Redesigning a nanobody against a DUF3887 protein

The target is a DUF3887 domain-containing protein from Methanolinea sp. SDB.

Target sequence: MIAFADPVTDNLMQGFSENNYTLYSRDFSVQMREGLDESVFEENRAMILSKIGPYVSRGDPVVTESGEYLIVRYPGEFVQEKDVEIRVVFRKGDDSHQVYGLWFNSPKLRS

Starting nanobody, numbered sequentially: DVQLQASGGGSVQAGGSLRLSCVASQNLFGVFKLGWYRQVPGSQRERVALIEYRRTEYAGSVEGRFTISRDNAKNSIYLQMNNLKPEDSAVYYCRARNPLSYWGQGTQVTVSS

Co-folded model of the target and the binder:
């Protein structure tokens, strides 16, 4: 189990809930911050809210490894859809626990 | 795992147009680098077009003729190919990266003179 992933993800999802990019991006790597800047965050957040509503909670993650990355997948509950995957990607051996990738996935988000 | 399904290839005469589509098995909202690549037998896979949310980049050989786009609502990226030339003939692959790379199966494009 990767103990740091839960608090990083909880902070990230708090930023999502509060529409707070500074909080949302607190643990982003440089590469992640360049791709997912504040305007992209606002656009993505609006799309997610329109399809599945506000974030409610998460369950316990499943962790897998792929190359130099650790892929942490949380089951997430949103007001309008219970089975939403929250995928957070970290790098092995990165003691700063930076986020290198972030995905939200569900049937409603795919439609 | 993200699965990508590319389609829209086919045969066309020089000067014609084709539109390639690539549909993802997961939404693309967090994916910041998407692209199209192409390969002819015996050559390395070459980058054709990239899109990062708002920025696009094209290989010099296709600039002005090809347009990459994304439709996050449909979990799709597209490549509109206009004024096709015989040298555009190749297998075209889509790619999503965040930060792991996921590749689609190729779709063949054949342009006859």
């Amino acid at each position: 189990m990767i103990a740091f992933a839960d608090p990083v993800t909880d902070n990230l999802m708090q930023g999502f809930s509060e529409n707070n990019y500074t909080l949302y991006s607190r643990d982003f790597s440089v590469q992640m911050r360049e791709g997912l800047d504040e305007s992209v965050f606002e656009e993505n957040r609006a799309m997610i809210l329109s399809k599945i509503g506000p974030y409610v909670s998460r369950g316990d993650p499943v962790v897998t490894e792929s190359g130099e990355y650790l892929i942490v997948r949380y089951p997430g509950e949103f007001v309008q859809e219970k089975d939403v995957e929250i995928r957070v990607v970290f790098r092995k051996g990165d003691d700063s626990h930076q986020v290198y990738g972030l995905w939200f996935n569900s049937p409603k988000l795919r439609s | 795992d993200v699965q990508l399904q590319a389609s829209g290839g086919g045969s066309v005469q020089a000067g014609g147009s084709l539109r390639l589509s690539c549909v993802a098995s997961q939404n693309l909202f967090g994916v910041f680098k998407l692209g199209w690549y192409r390969q002819v037998p015996g050559s390395q896979r070459e980058r054709v077009a990239l899109i990062e949310y708002r920025r696009t980049e094209y290989a010099g050989s296709v600039e002005g003729r090809f347009t990459i786009s994304r439709d996050n609502a449909k979990n799709s990226i597209y490549l509109q190919m206009n004024n096709l030339k015989p040298e555009d003939s190749a297998v075209y692959y889509c790619r999503a990266r965040n930060p792991l790379s996921y590749w689609g199966q190729g779709t063949q494009v054949t342009v006859s003179s």

All structures and binding outcomes here come from prediction, and none from experiment.

The first trial is F29L in CDR1, where F29 rests against target M47, I48 and L109 and hydrogen-bonds through its backbone to target N44. For the F29L variant, predicted affinity rises relative to the starting design, and it becomes the incumbent. Leucine keeps the bond and the M47 and I48 contacts, trading L109 for closer contact with N44, while binder N27 gains a hydrogen bond to target W103. The smaller hydrophobic side chain may let the loop settle better against this helix.

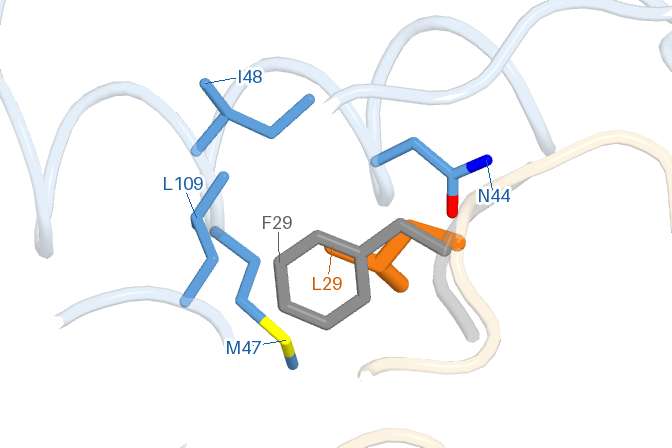
F29L beside target N44, M47, I48 and L109, with the old side chain gray, the new one orange and target residues blue. Throughout, dashed lines are the polar contacts of just the one model drawn; some don't hold up in repeat predictions, and the text doesn't count them.

Next is R54N in CDR2. R54 touches target V40, hydrogen-bonds to S39 and forms a salt bridge with E43. Carrying R54N, the binder is predicted to bind like the incumbent, which stays. Asparagine gives up those interactions and only grazes target D37. The salt bridge apparently adds little, as is common where water competes for charged groups.

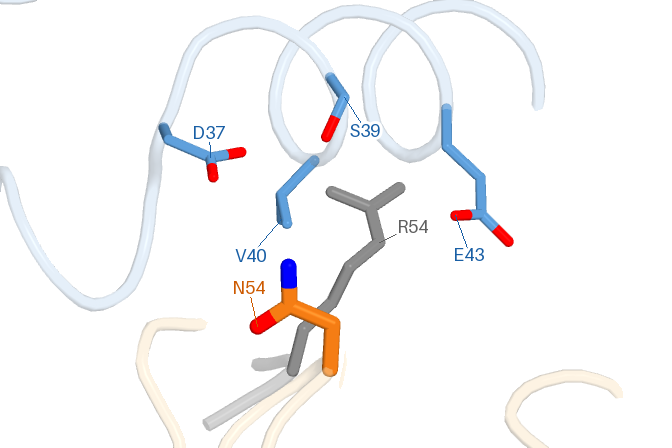
R54N with target D37, S39, V40 and E43.

G30F/R54I pairs that same arginine with a CDR1 glycine that brushes target L102 and W103. The variant, set against the incumbent, is modelled as an equivalent binder and is not kept. F30 reaches target I48, L102, W103 and F104, but I54 finds no lasting contact and binder N27 loses its bond to W103. Gains and losses may cancel.

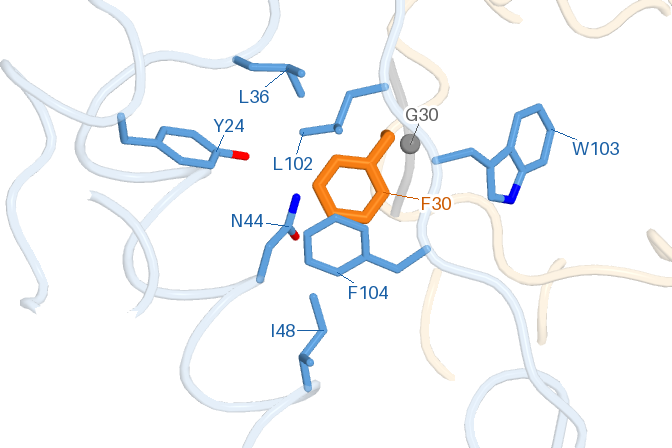
G30F among target I48, L102, W103 and F104.

V31F replaces a CDR1 valine that has no consistent target contact in the incumbent. The predicted verdict is a gain, and V31F is carried forward. The new ring lies against target W103, while binder N98 loosens its contact with that residue. Phenylalanine probably covers the broad tryptophan surface better than the short valine can.

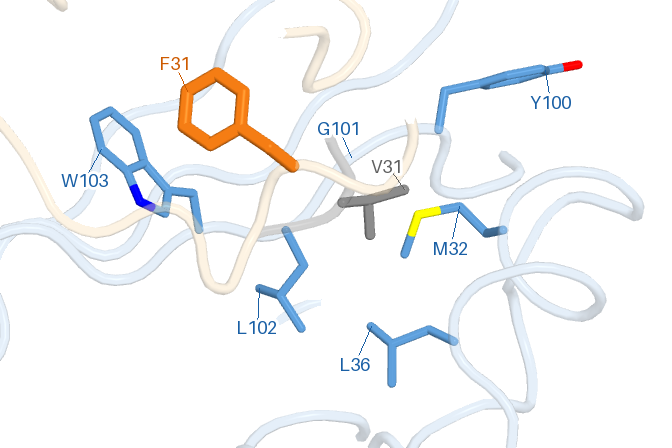
V31F near target Y100, L102 and W103.

Y53N/P99D alters CDR2 and CDR3 together. Y53 leans on target G35, L36 and V40, and P99 sits against target Y69, V89 and Y100. The pair makes predicted binding far weaker and is dropped. The complex cannot be modelled reliably, so there are no new contacts to read. A charge in the proline's hydrophobic surroundings could be costly, but this trial cannot separate the replacements.

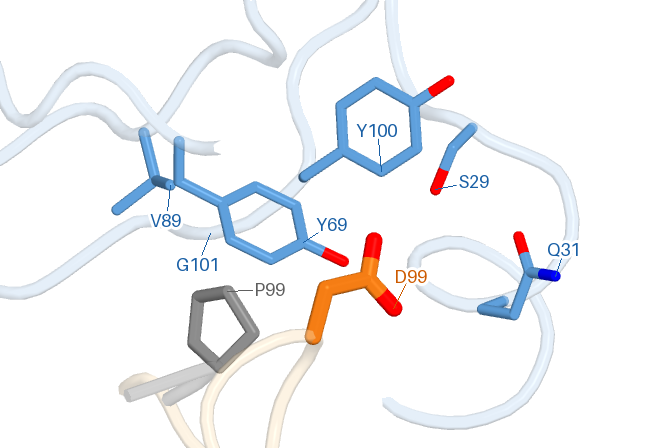
P99D with target Y69, V89 and Y100.

N98Y changes a CDR3 asparagine that only skims target R87, V89, Y100, G101 and W103. For this variant, computed affinity falls, and the incumbent stands. Tyrosine hydrogen-bonds to target R87 and contacts W103, so the added interactions do not explain the loss.

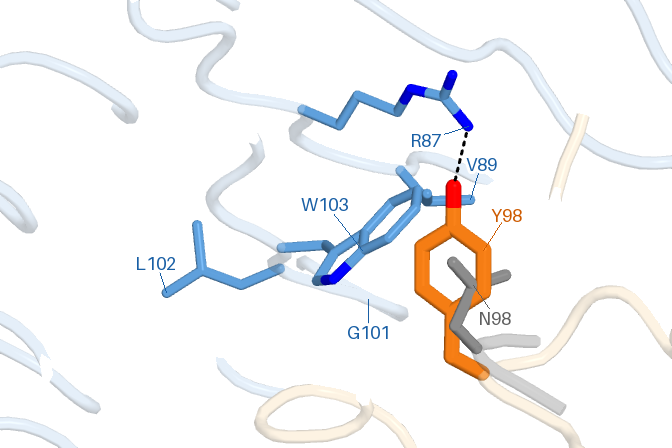
N98Y beside target R87, V89 and W103.

P99E changes only the proline nestled against target Y69, V89 and Y100. Carrying P99E, the binder is expected to bind far worse than the incumbent, and the replacement is discarded. No dependable binding arrangement emerges. As with aspartate, the likely problem is a carboxylate facing a hydrophobic patch, perhaps compounded by losing proline's restraint on the loop.

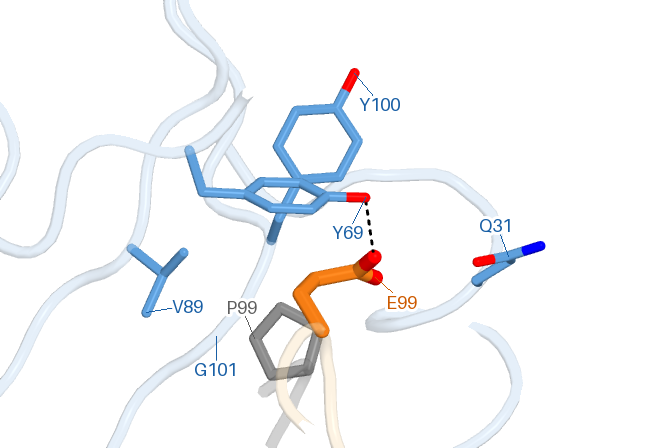
P99E with target Y69, V89 and Y100.

Y53G removes the CDR2 ring that lies along target G35, L36 and V40. The Y53G variant is predicted to be a stronger binder and becomes the incumbent. Glycine makes only glancing contact, but binder F32 now meets target G35 and binder R54 adds a bond to the backbone of target S39. Binder E52 also comes near the like-charged target E34. Removing the ring may let neighbouring residues approach more closely. The ring's dispensability also points toward P99D as the main fault in the earlier pair, although Y53N is untested alone.

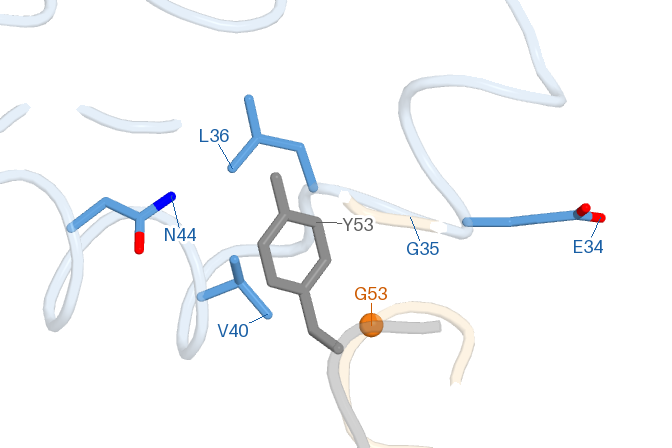
Y53G beside target E34, G35, L36 and V40.

G30V adds a branched side chain where the CDR1 glycine lightly meets target L102 and W103. The computed verdict is a large loss, so glycine stays. Valine contacts W103, but binder N27 loses its hydrogen bonds to that residue and bonds to target N44 instead, while binder L29 picks up target V40 and E43. The loop appears to shift, perhaps because branching near the backbone is poorly tolerated here.

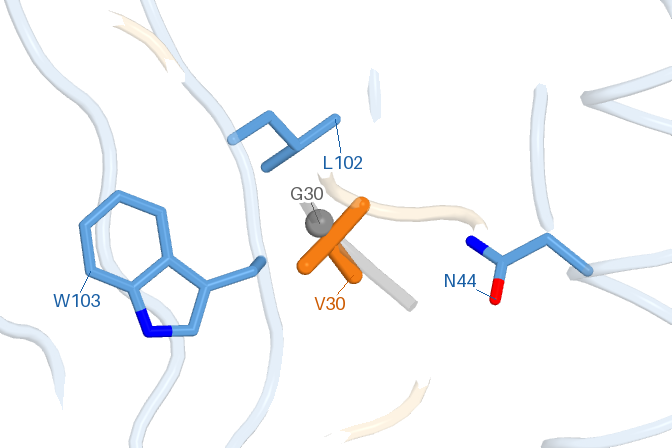
G30V with target N44, L102 and W103.

N98G removes the CDR3 side chain that hovers near target V89, Y100, G101 and W103. It makes predicted binding far weaker and is not retained. The modelled placement is too uncertain to interpret. Since both a larger and a smaller residue lose ground, asparagine may help shape CDR3 despite its faint target contacts.

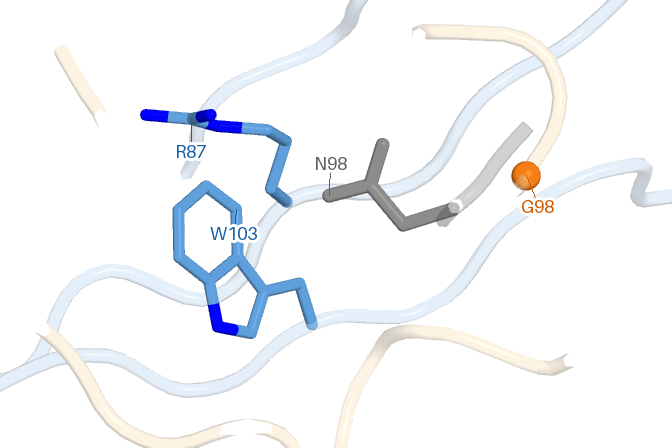
N98G near target R87 and W103.

R54Y/L100F replaces the CDR2 arginine engaged with target S39, V40 and E43, and the CDR3 leucine lying against target S66, Y69 and I71. For this variant, predicted affinity stays level, leaving the incumbent in place. Y54 still touches S39 and V40 and exchanges the E43 salt bridge for a hydrogen bond. F100 keeps the leucine's contacts and adds target V89. Both rings seem to be accommodated, with no net benefit.

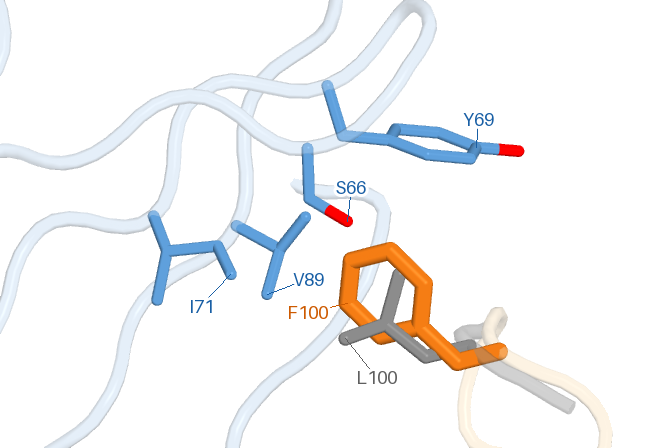
L100F against target S66, Y69, I71 and V89.

F32Y adds a hydroxyl to the CDR1 ring that contacts target M32, G35 and L36. Carrying F32Y, the binder is modelled to bind like the incumbent, and the change is not kept. Tyrosine bonds to the backbone of target Y100 but loses L36. The new bond may merely repay the cost of taking the hydroxyl out of water.

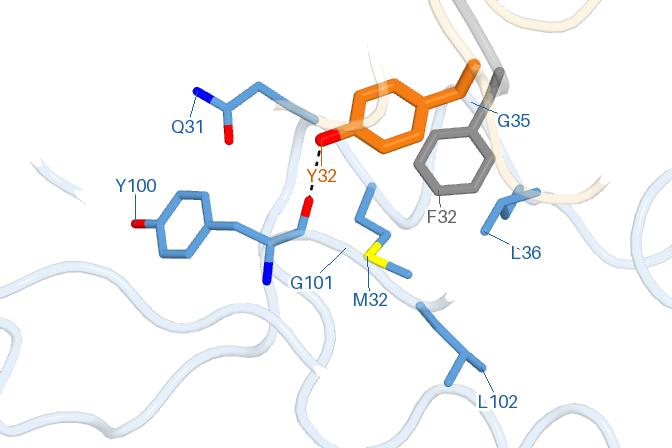
F32Y with target M32, G35, L36 and Y100.

N27F replaces a CDR1 asparagine that hydrogen-bonds to target W103 and the F104 backbone, and also touches L109. Set against the incumbent, the variant is a weaker binder in the prediction and is dropped. F27 only grazes target N105, and binder F31 acquires contacts with target N44, I48 and F104, suggesting a rearranged loop. A phenyl ring cannot supply the amide's hydrogen bonds, which probably hold CDR1 against the target strand.

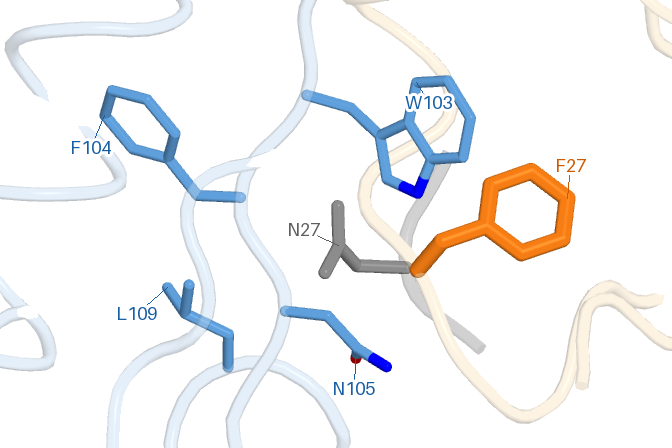
N27F beside target W103, F104, N105 and L109.

F32I/E52T changes the CDR1 ring against target M32, G35 and L36, and the CDR2 glutamate close to target E34. The predicted verdict is a gain, and both replacements enter the incumbent. Isoleucine keeps the same partners, while threonine rests against E34 without a negative charge. Relief of repulsion is plausible, as is a better fit at binder position 32, but neither replacement is tested alone.

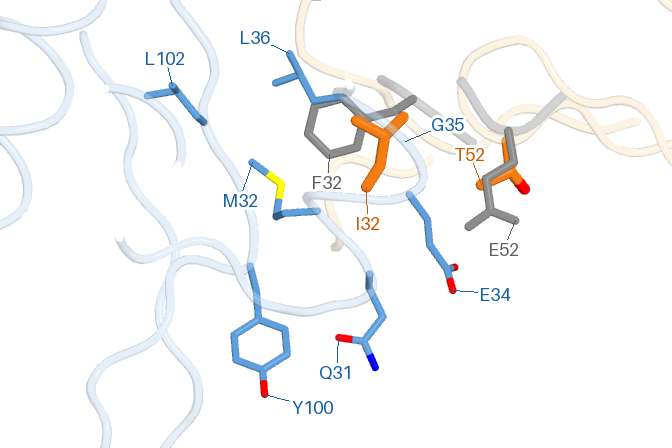
F32I/E52T with target M32, E34, G35 and L36.

G30Q puts a long polar side chain on the CDR1 glycine next to target L102 and W103. It makes computed binding weaker, and glycine is retained. Glutamine contacts W103 and F104 and bonds to the F104 backbone, but binder N27 loses its bonds to both and turns to target N44. Every side chain tried at binder position 30 costs N27 a bond to W103, suggesting that glycine leaves it room. Phenylalanine, tested only alongside R54I, may have compensated with broader hydrophobic contact.

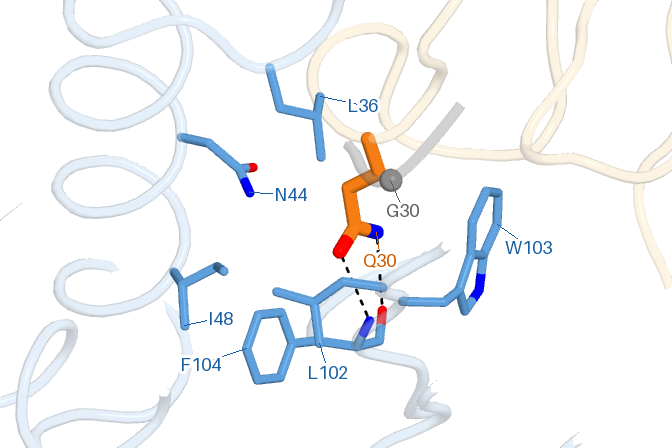
G30Q among target N44, L102, W103 and F104.

I32V shortens the CDR1 isoleucine that meets target M32, G35 and L36. For the I32V variant, expected affinity stays level, so isoleucine remains. Valine keeps G35 and L36 but no longer reaches M32, a contact that seems dispensable.

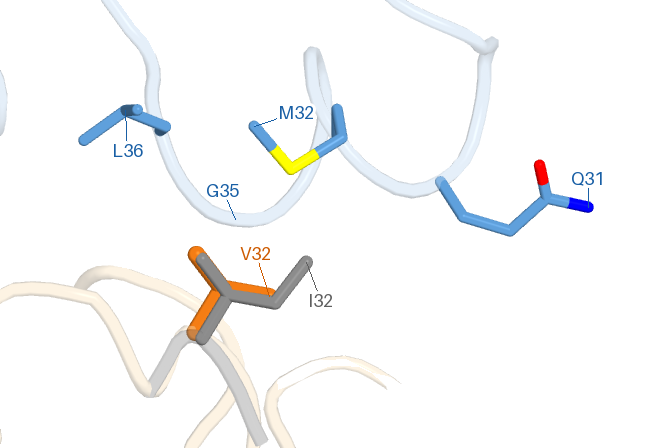
I32V beside target M32, G35 and L36.

L29F restores the original ring in CDR1, where leucine contacts target N44, M47 and I48. Carrying L29F, the binder is predicted to bind worse than the incumbent, and leucine stays. Phenylalanine regains target L109, but binder N27 loses that same contact and binder I32 loses target L36. As in the first trial, the ring seems to gain reach at its neighbours' expense.

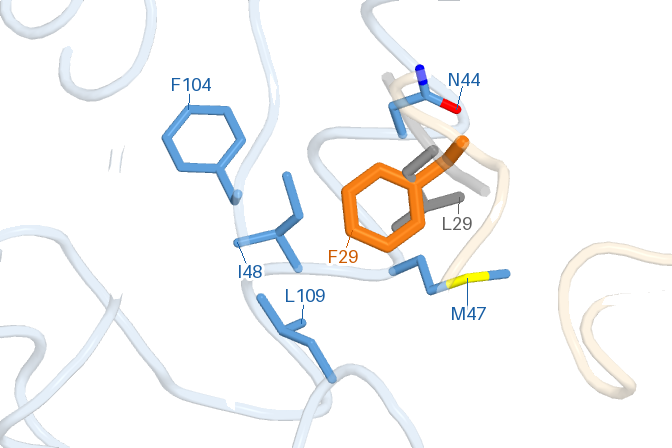
L29F with target N44, M47, I48 and L109.

The best design overall carries F29L/V31F/F32I/E52T/Y53G. It is predicted to bind far better than the starting nanobody, with a confidently modelled interface.

Final sequence: DVQLQASGGGSVQAGGSLRLSCVASQNLLGFIKLGWYRQVPGSQRERVALITGRRTEYAGSVEGRFTISRDNAKNSIYLQMNNLKPEDSAVYYCRARNPLSYWGQGTQVTVSS

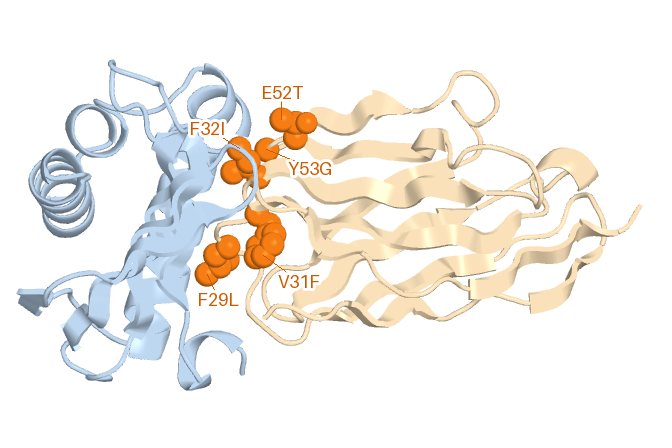
The final complex, with the target pale blue, the binder pale orange and side chains that differ from the start as orange spheres.

The predictions favor a binder whose CDR1 spans the target strand around W103 and the neighbouring helices. That means asparagine at binder position 27 to hydrogen-bond with target W103 and F104, leucine at 29 against target M47 and I48, glycine at 30, and phenylalanine at 31 over target W103. Binder position 32 accepts several hydrophobic side chains against target G35 and L36.

In CDR2, they favor glycine at 53 and, on the evidence of a paired replacement, uncharged threonine at 52 beside target E34, while position 54 is permissive. In CDR3, they favor keeping N98, P99 against target Y69, V89 and Y100, and a hydrophobic residue at 100 near target I71. The changes to avoid are an acid at binder position 99, glycine or tyrosine at 98, valine or glutamine at 30, and phenylalanine at 27 or 29. Added contacts often bring no predicted gain, particularly when they disturb N27's hydrogen bonds.